The target is a polymerase beta nucleotidyltransferase domain-containing protein from Campylobacterales, and the binder is a 116-residue nanobody.

Target sequence: MSESTIIDTLKQIKERYHLPELYLFGSYAKHTNHAKSDIDVAVKLEKTDAFLLIRVMQEIQERLNVKVDLVQLRDRMNPYLKKTILEEGIRV

Starting nanobody: QLQLVESGGGLVQAGGSMRLSCAASGTIAYFRIGWHRQAPGKQRELVAKIGRGRTYYDDSVKGRFTISRDNTKNTVYLQMNSLKVEDTAVYYCAAGFPLDDDDLYWGQGTQVTVSS

The predicted pose of the binder on its target:
Amino acid sequence: MSESTIIDTLKQIKERYHLPELYLFGSYAKHTNHAKSDIDVAVKLEKTDAFLLIRVMQEIQERLNVKVDLVQLRDRMNPYLKKTILEEGIRV
Amino acid sequence: QLQLVESGGGLVQAGGSMRLSCAASGTIAYFRIGWHRQAPGKQRELVAKIGRGRTYYDDSVKGRFTISRDNTKNTVYLQMNSLKVEDTAVYYCAAGFPLDDDDLYWGQGTQVTVSS
Repeated sequence: MSESTIIDTLKQIKERYHLPELYLFGSYAKHTNHAKSDIDVAVKLEKTDAFLLIRVMQEIQERLNVKVDLVQLRDRMNPYLKKTILEEGIRV
Repeated sequence: QLQLVESGGGLVQAGGSMRLSCAASGTIAYFRIGWHRQAPGKQRELVAKIGRGRTYYDDSVKGRFTISRDNTKNTVYLQMNSLKVEDTAVYYCAAGFPLDDDDLYWGQGTQVTVSS
């Protein structure tokens, strides 16, 4: 699956759910992915909303037919994970 | 918000068994779920966790406790066998995303008391 297909889908989802920030990170963002790689996605929200995050994750998986790992990007979180998202990720 | 409710705690004699349940208000298929415990005067500690195909157990409970989950019932279980007095604590269920070390959703806790 091409990066452009993933990015276009994520842009549509960001718009649909009015997400403040959405990042693609991990193997797809670093171009080290293979056909069965999970898609790693980080979402920043104004406030924590587990059901919104579940809905977003489900829709990405349905549209792209790949497994998605999602994290909530937060001001206070593991600094290595945050750095990975912000420095290695693609802001959608 | 995802709500977690623990149940199954109570009083049990040393050497006995007990099963804790953690019922979630929504799907848990996408979460890493863990059991933590806090004994009086001690810091809360991770006991066991279950993610996407791997489990973890603290050395103090390995071989005695088993974590499992039923995604169709949105429930996680902790089977506790060969209980010891030092297992006495309030047990908490917690959930977070697999790539994140932080637990974002916590239950209210259930008391487990092991008598000699």

The site on the target combines a largely hydrophobic helical face (A50, F51, L53, I54, M57), a strand running from V68 to Q72, and a more polar loop carrying R74 and N78. Numbering is sequential along each chain and follows no antibody scheme. Every structure and every verdict on binding here is computed, not measured. Each design is built on the best one so far, the baseline, and compared with it.

## Design 1: P98 and D102

P98->E and D102->E both lie in CDR3. P98 has no lasting contact, while D102 forms a salt bridge with target R74. The binder with both is predicted to roughly match the baseline, so the starting nanobody stays.

E102 loses the bridge, E98 only grazes target R74, and the pose shifts. Binder F31 gains contact with target F51, and binder F97 with target A50 and I54. Binder T27, R52 and L99 lose target I54, D69 and F25, respectively. These gains and losses may cancel.

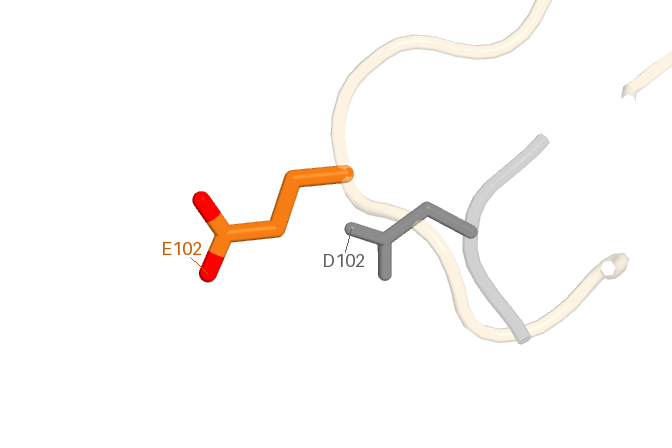
D102->E, with the old binder laid onto the new pose, shows the old side chain in gray and the new in orange; target residues, blue elsewhere, are too distant to draw. Dashes in these pictures mark polar contacts in a single prediction; the description keeps to bonds found in a majority of the models.

## Design 2: G96 and D102

G96->D changes a CDR3 residue with no stable contact, and D102->E again lengthens a partner of target R74. The call is that predicted binding is sharply down, and the baseline stands.

No reliable pose emerges. Since E102 is tolerated in design 1, suspicion falls on D96, which adds charge where the loop may need glycine's flexibility.

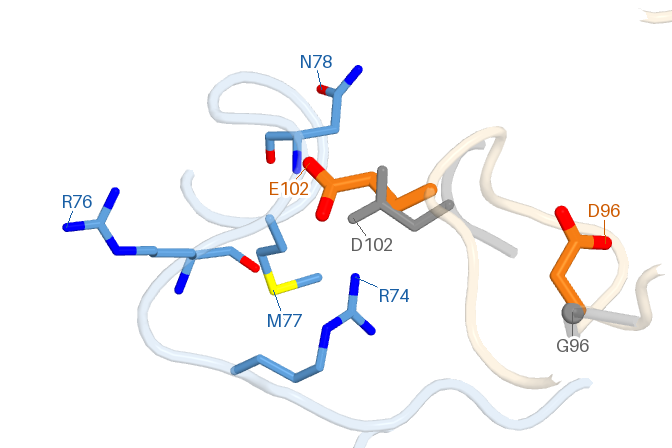
D102->E and G96->D are laid onto the earlier pose, beside target R74, R76, M77 and N78.

## Design 3: D101 and Y105

D101->Y and Y105->M alter CDR3, where D101 brushes target N78 and Y105 rests on target T48 and A50. The predicted outcome is a large loss of binding, and neither is kept.

The binder cannot be placed with confidence. A flexible methionine may be a poor replacement for a flat ring, though the bulk added at 101 could also be responsible.

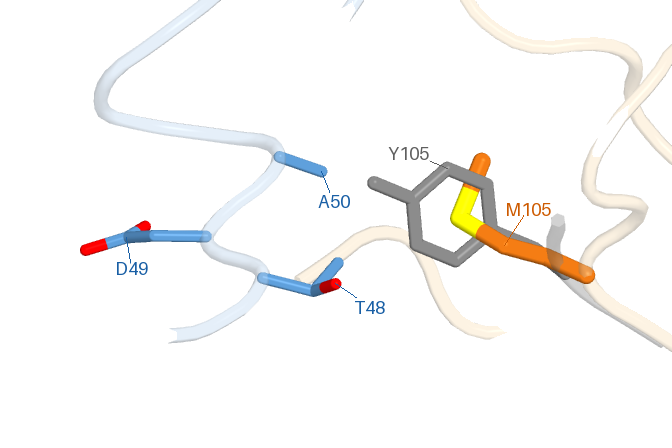
Y105->M is laid onto the earlier pose, beside target T48, D49 and A50.

## Design 4: Y30 and Y105

Y30->F removes a hydroxyl from the CDR1 ring lying against target I54, M57 and Q58. Y105->W enlarges the ring on target T48 and A50. This variant is predicted to bind more strongly and becomes the baseline.

Both new rings keep their predecessors' partners, while binder F97 loses contact with target M57. Tryptophan may cover its patch more fully, and phenylalanine may suit the hydrophobic helix, but neither substitution is tested alone.

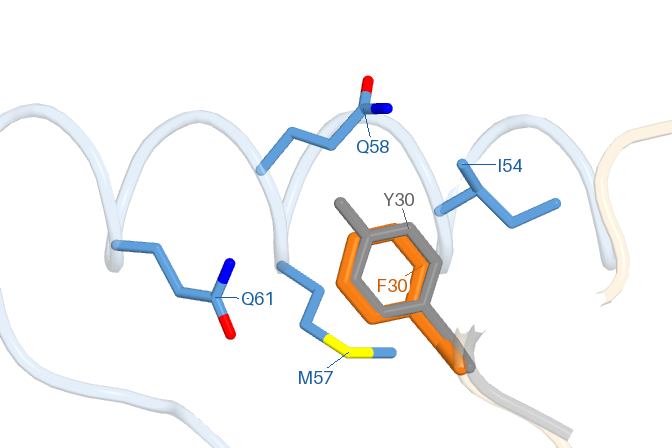
Y30->F is shown with target I54, M57, Q58 and Q61.

## Design 5: F97 and D102

F97->W enlarges a CDR3 ring seated on target L53, L70 and V71, and D102->Y replaces an acid paired with target R74. When both enter the baseline, predicted binding declines, so they are dropped.

W97 keeps those partners and adds target Q72. Y102 lies against target M77 and N78, and binder D100 and D101 gain hydrogen bonds to that asparagine. The additions may not repay the lost salt bridge, or tryptophan may fit less comfortably.

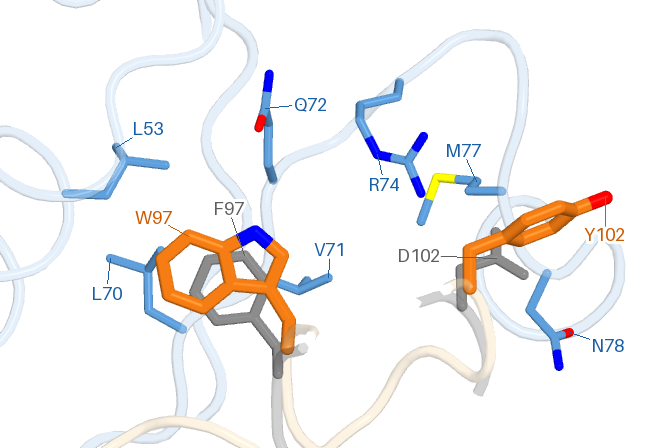
F97->W and D102->Y are shown with target L53, L70, V71, Q72, R74, M77 and N78.

## Design 6: D101 and D102

D101->Q and D102->S neutralize two CDR3 acids, the first skimming target N78 and the second bridging to target R74. This binder is predicted to underperform the baseline and is set aside.

Q101 still skims target N78, but S102 hardly reaches target R74. The lost charge pair is the likeliest cost.

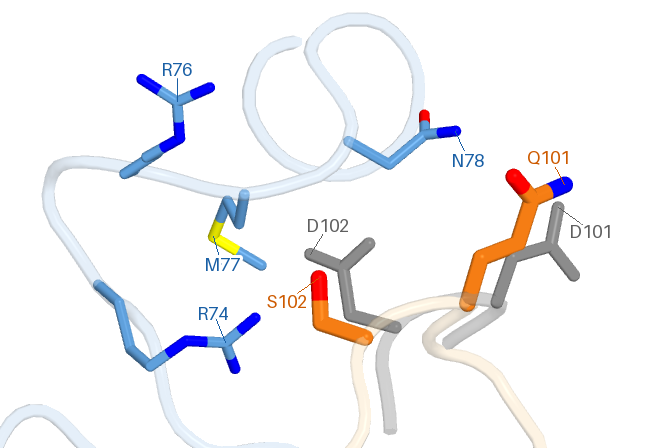
D102->S and D101->Q are shown with target R74, R76, M77 and N78.

## Design 7: L104 and W105

L104->P replaces a CDR3 leucine lying against target R74, and W105->Y restores the original ring over target T48 and A50. The prediction here is that binding is far down, leaving the baseline unchanged.

There is no dependable pose. Y105 is compatible with the starting interface, so proline is the stronger suspect: it restricts the backbone and removes the leucine's reach.

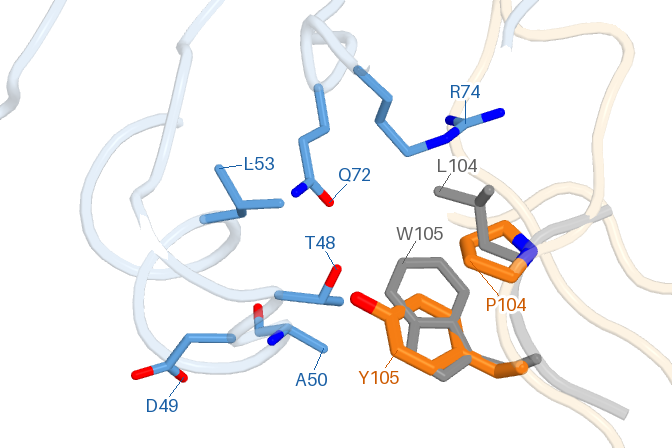
W105->Y and L104->P are shown with target T48, D49, A50, L53, Q72 and R74.

## Design 8: F30 and L104

F30->Y returns a hydroxyl to the ring on target I54, M57 and Q58, while L104->W enlarges the residue against target R74. The computed outcome is a heavy loss of binding, and the pair is discarded.

The placement is uncertain. The starting nanobody accommodates Y30, which suggests that tryptophan is too bulky at 104.

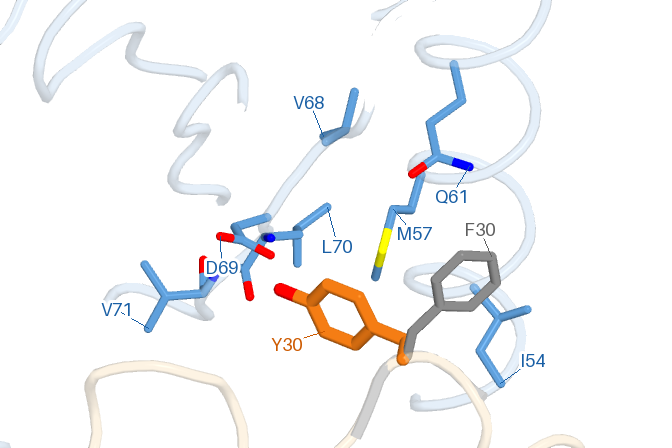
F30->Y is laid onto the earlier pose, with target I54, M57, Q61 and V68 through V71.

## Design 9: R52 and D102

R52->G removes a CDR2 side chain that forms a salt bridge with target D69 and a hydrogen bond to the backbone of target V68. D102->N neutralizes a partner of target R74. The variant is expected to bind far less strongly than the baseline, which remains.

No trustworthy pose is found, plausibly because two separate charge pairs disappear at once.

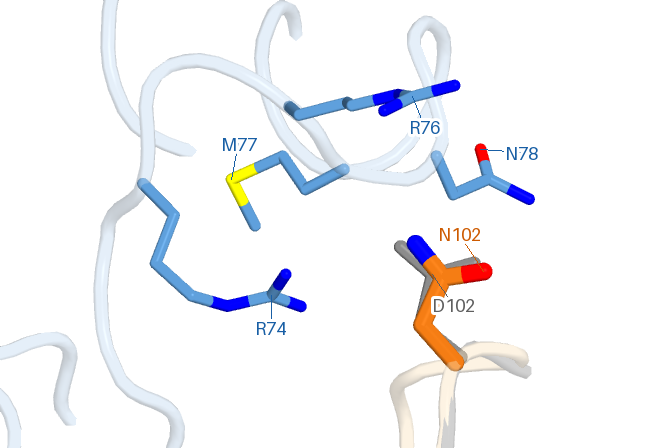
D102->N is shown with target R74, R76, M77 and N78.

## Design 10: F30 and D103

F30->Y, on target I54, M57 and Q58, comes with D103->P, at a CDR3 position without persistent contact. With both introduced, predicted binding holds about steady, and the baseline is retained.

Y30 stays against target I54 and M57 and hydrogen bonds to target Q58, while P103 remains out of contact. Position 30 apparently accepts either ring, hinting that W105 matters more to the gain in design 4.

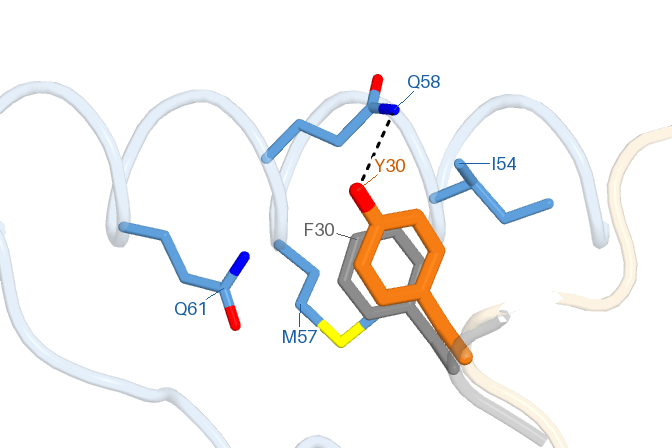
F30->Y is shown with target I54, M57, Q58 and Q61.

## Design 11: F31 and R52

F31->Y adds a hydroxyl to a CDR1 ring touching target I54. R52->E reverses the charge that engages target D69 and the V68 backbone. The resulting binder is predicted to fall far short of the baseline and is not kept.

Its pose is unresolved. Glutamate would probably repel target D69, and the hydroxyl at 31 may add its own penalty.

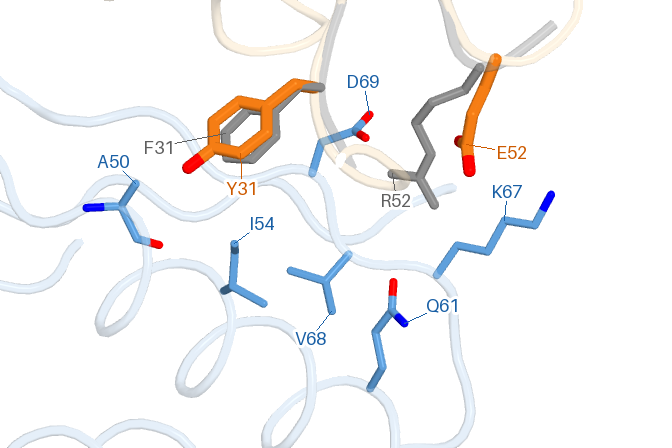
R52->E and F31->Y are laid onto the earlier pose, with target A50, I54, Q61, K67, V68 and D69.

## Design 12: F31 and L104

F31->Y and L104->W change residues resting on target I54 and R74, respectively. The call is that modelled binding is steeply down, so the baseline stays.

No convincing pose results. Burying a hydroxyl at 31 or crowding position 104 could explain this. Each substitution also appears in another large predicted loss, but never alone.

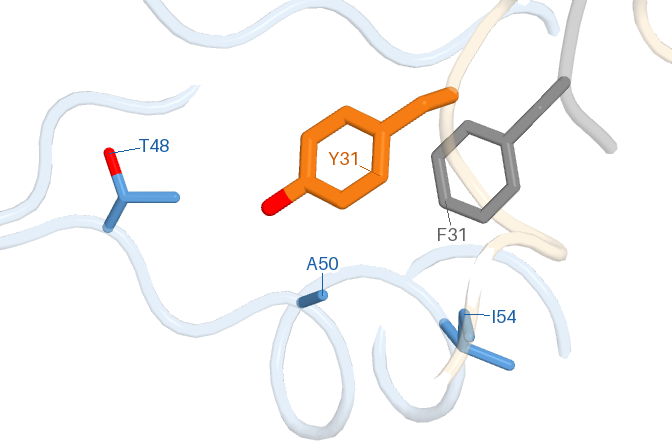
F31->Y is shown with target T48, A50 and I54.

## Design 13: F30 and R32

F30->Y and R32->Y both sit in CDR1, where F30 contacts target I54, M57 and Q58 and R32 has no steady partner on the target. The outcome is a large predicted loss of binding, and neither goes forward.

The pose is unreliable, and the contacts do not explain the loss. With Y30 tolerated in design 10, R32 may matter indirectly, perhaps by supporting the binder's loops.

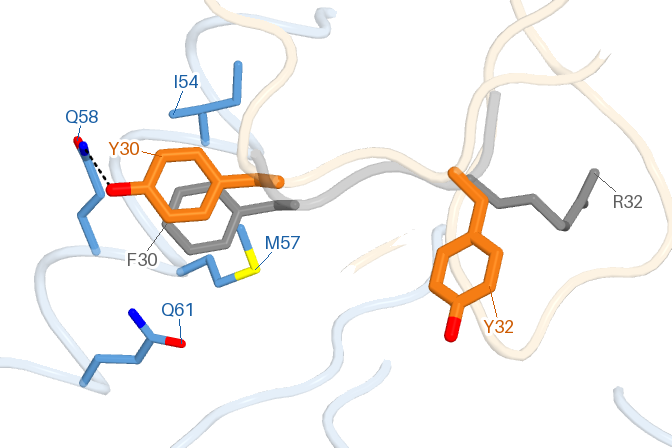
F30->Y and R32->Y are shown with target I54, M57, Q58 and Q61.

## Design 14: G26 and R52

G26->L adds a side chain where CDR1 only grazes target F51. R52->K changes the basic residue that meets target D69 and the V68 backbone. This variant is predicted to bind far more strongly and becomes the baseline.

L26 nestles against target A50, F51 and I54, K52 keeps both of the arginine's interactions, and binder Q1 gains a hydrogen bond to the backbone of target T48. Covering more hydrophobic surface is the likely benefit, although the lysine's share cannot be separated.

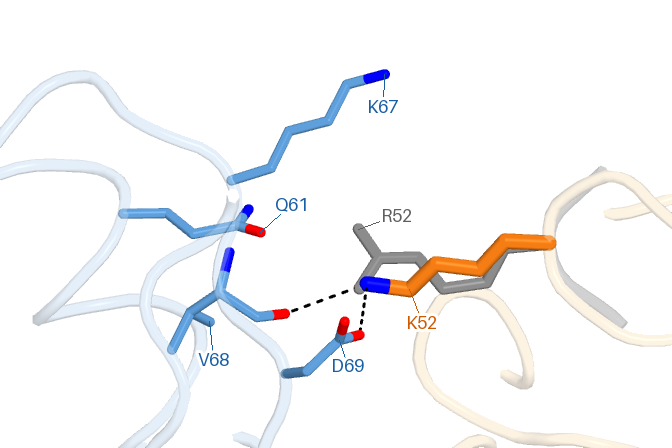
R52->K is shown with target Q61, K67, V68 and D69.

## Design 15: L26 and T27

L26->Y and T27->R alter CDR1 neighbours: L26 covers target A50, F51 and I54, and T27 also touches that isoleucine. When they are introduced, predicted binding declines sharply, and the baseline stands.

Y26 keeps target F51 and I54 but loses A50. R27 leaves target I54 and only brushes Q58, while binder F30 loses a contact with target Q61. The larger, more polar side chains seem to fit the helix less closely.

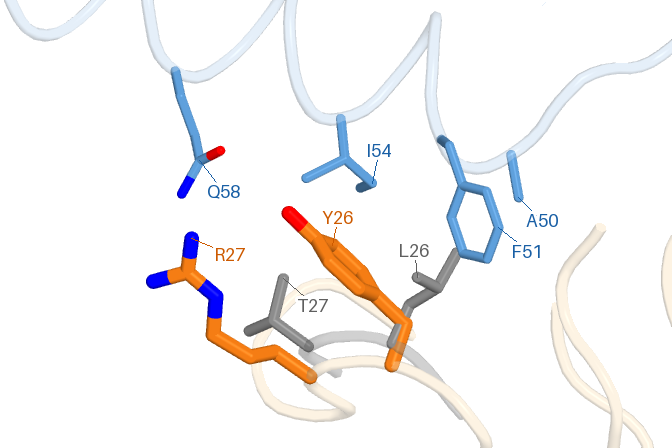
L26->Y and T27->R are shown with target A50, F51, I54 and Q58.

## Design 16: F30 and D100

F30->Y alters the ring on target I54, M57, Q58 and Q61. D100->M replaces a CDR3 acid that bridges to target R74 and touches target L81. This binder is predicted to underperform the baseline by a wide margin and is dropped.

It has no well-defined pose. Because Y30 can be tolerated, losing the charge at 100 is the more likely cause.

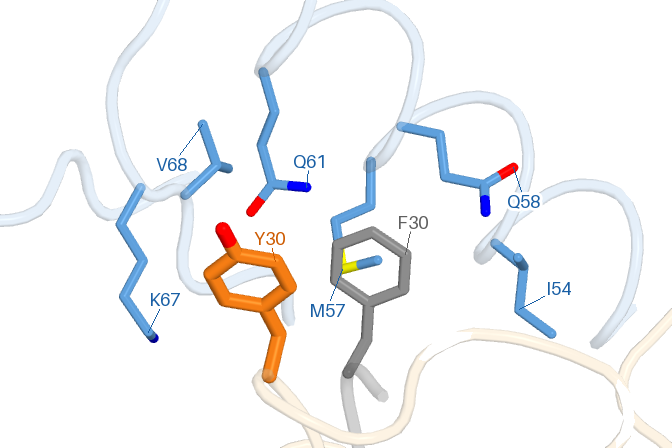
F30->Y is shown with target I54, M57, Q58, Q61, K67 and V68.

## What the target wants

The best binder overall is design 14, carrying G26->L, Y30->F, R52->K and Y105->W. Its interface is modelled with confidence, and its predicted binding is far stronger than that of the starting nanobody.

Final nanobody: QLQLVESGGGLVQAGGSMRLSCAASLTIAFFRIGWHRQAPGKQRELVAKIGKGRTYYDDSVKGRFTISRDNTKNTVYLQMNSLKVEDTAVYYCAAGFPLDDDDLWWGQGTQVTVSS

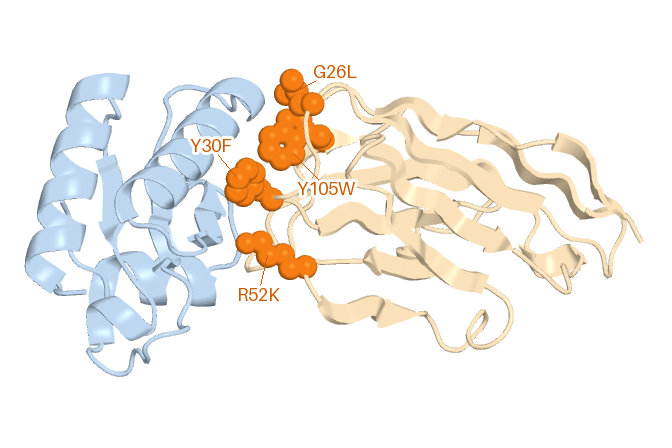
The whole final complex shows the target in pale blue, the binder in pale orange, and side chains that differ from the start as orange spheres.

The predictions favor hydrophobic cover for the target helix around I54, supplied by binder L26, T27, F30 and F31, with tyrosine also acceptable at 30 in some settings. In CDR3, the favored interface places F97 on target L53, L70 and V71, L99 on target F25, D40, D69 and V71, and a large aromatic residue, W105, on target T48 and A50.

Around that core, they favor complementary charges: lysine or arginine at binder 52 for target D69, and aspartates at binder 100 and 102 for target R74, with binder L104 alongside. The bridge from 102 is lost without predicted cost only in design 1, where the pose shifts.

They argue against removing or reversing those charges, and against proline or tryptophan at binder 104, methionine at 105, tyrosine at 31, and large polar residues at 26 and 27. Binder R32 and G96 also deserve caution despite lacking steady target contacts. Since every design changes two residues, each single-position preference remains an inference.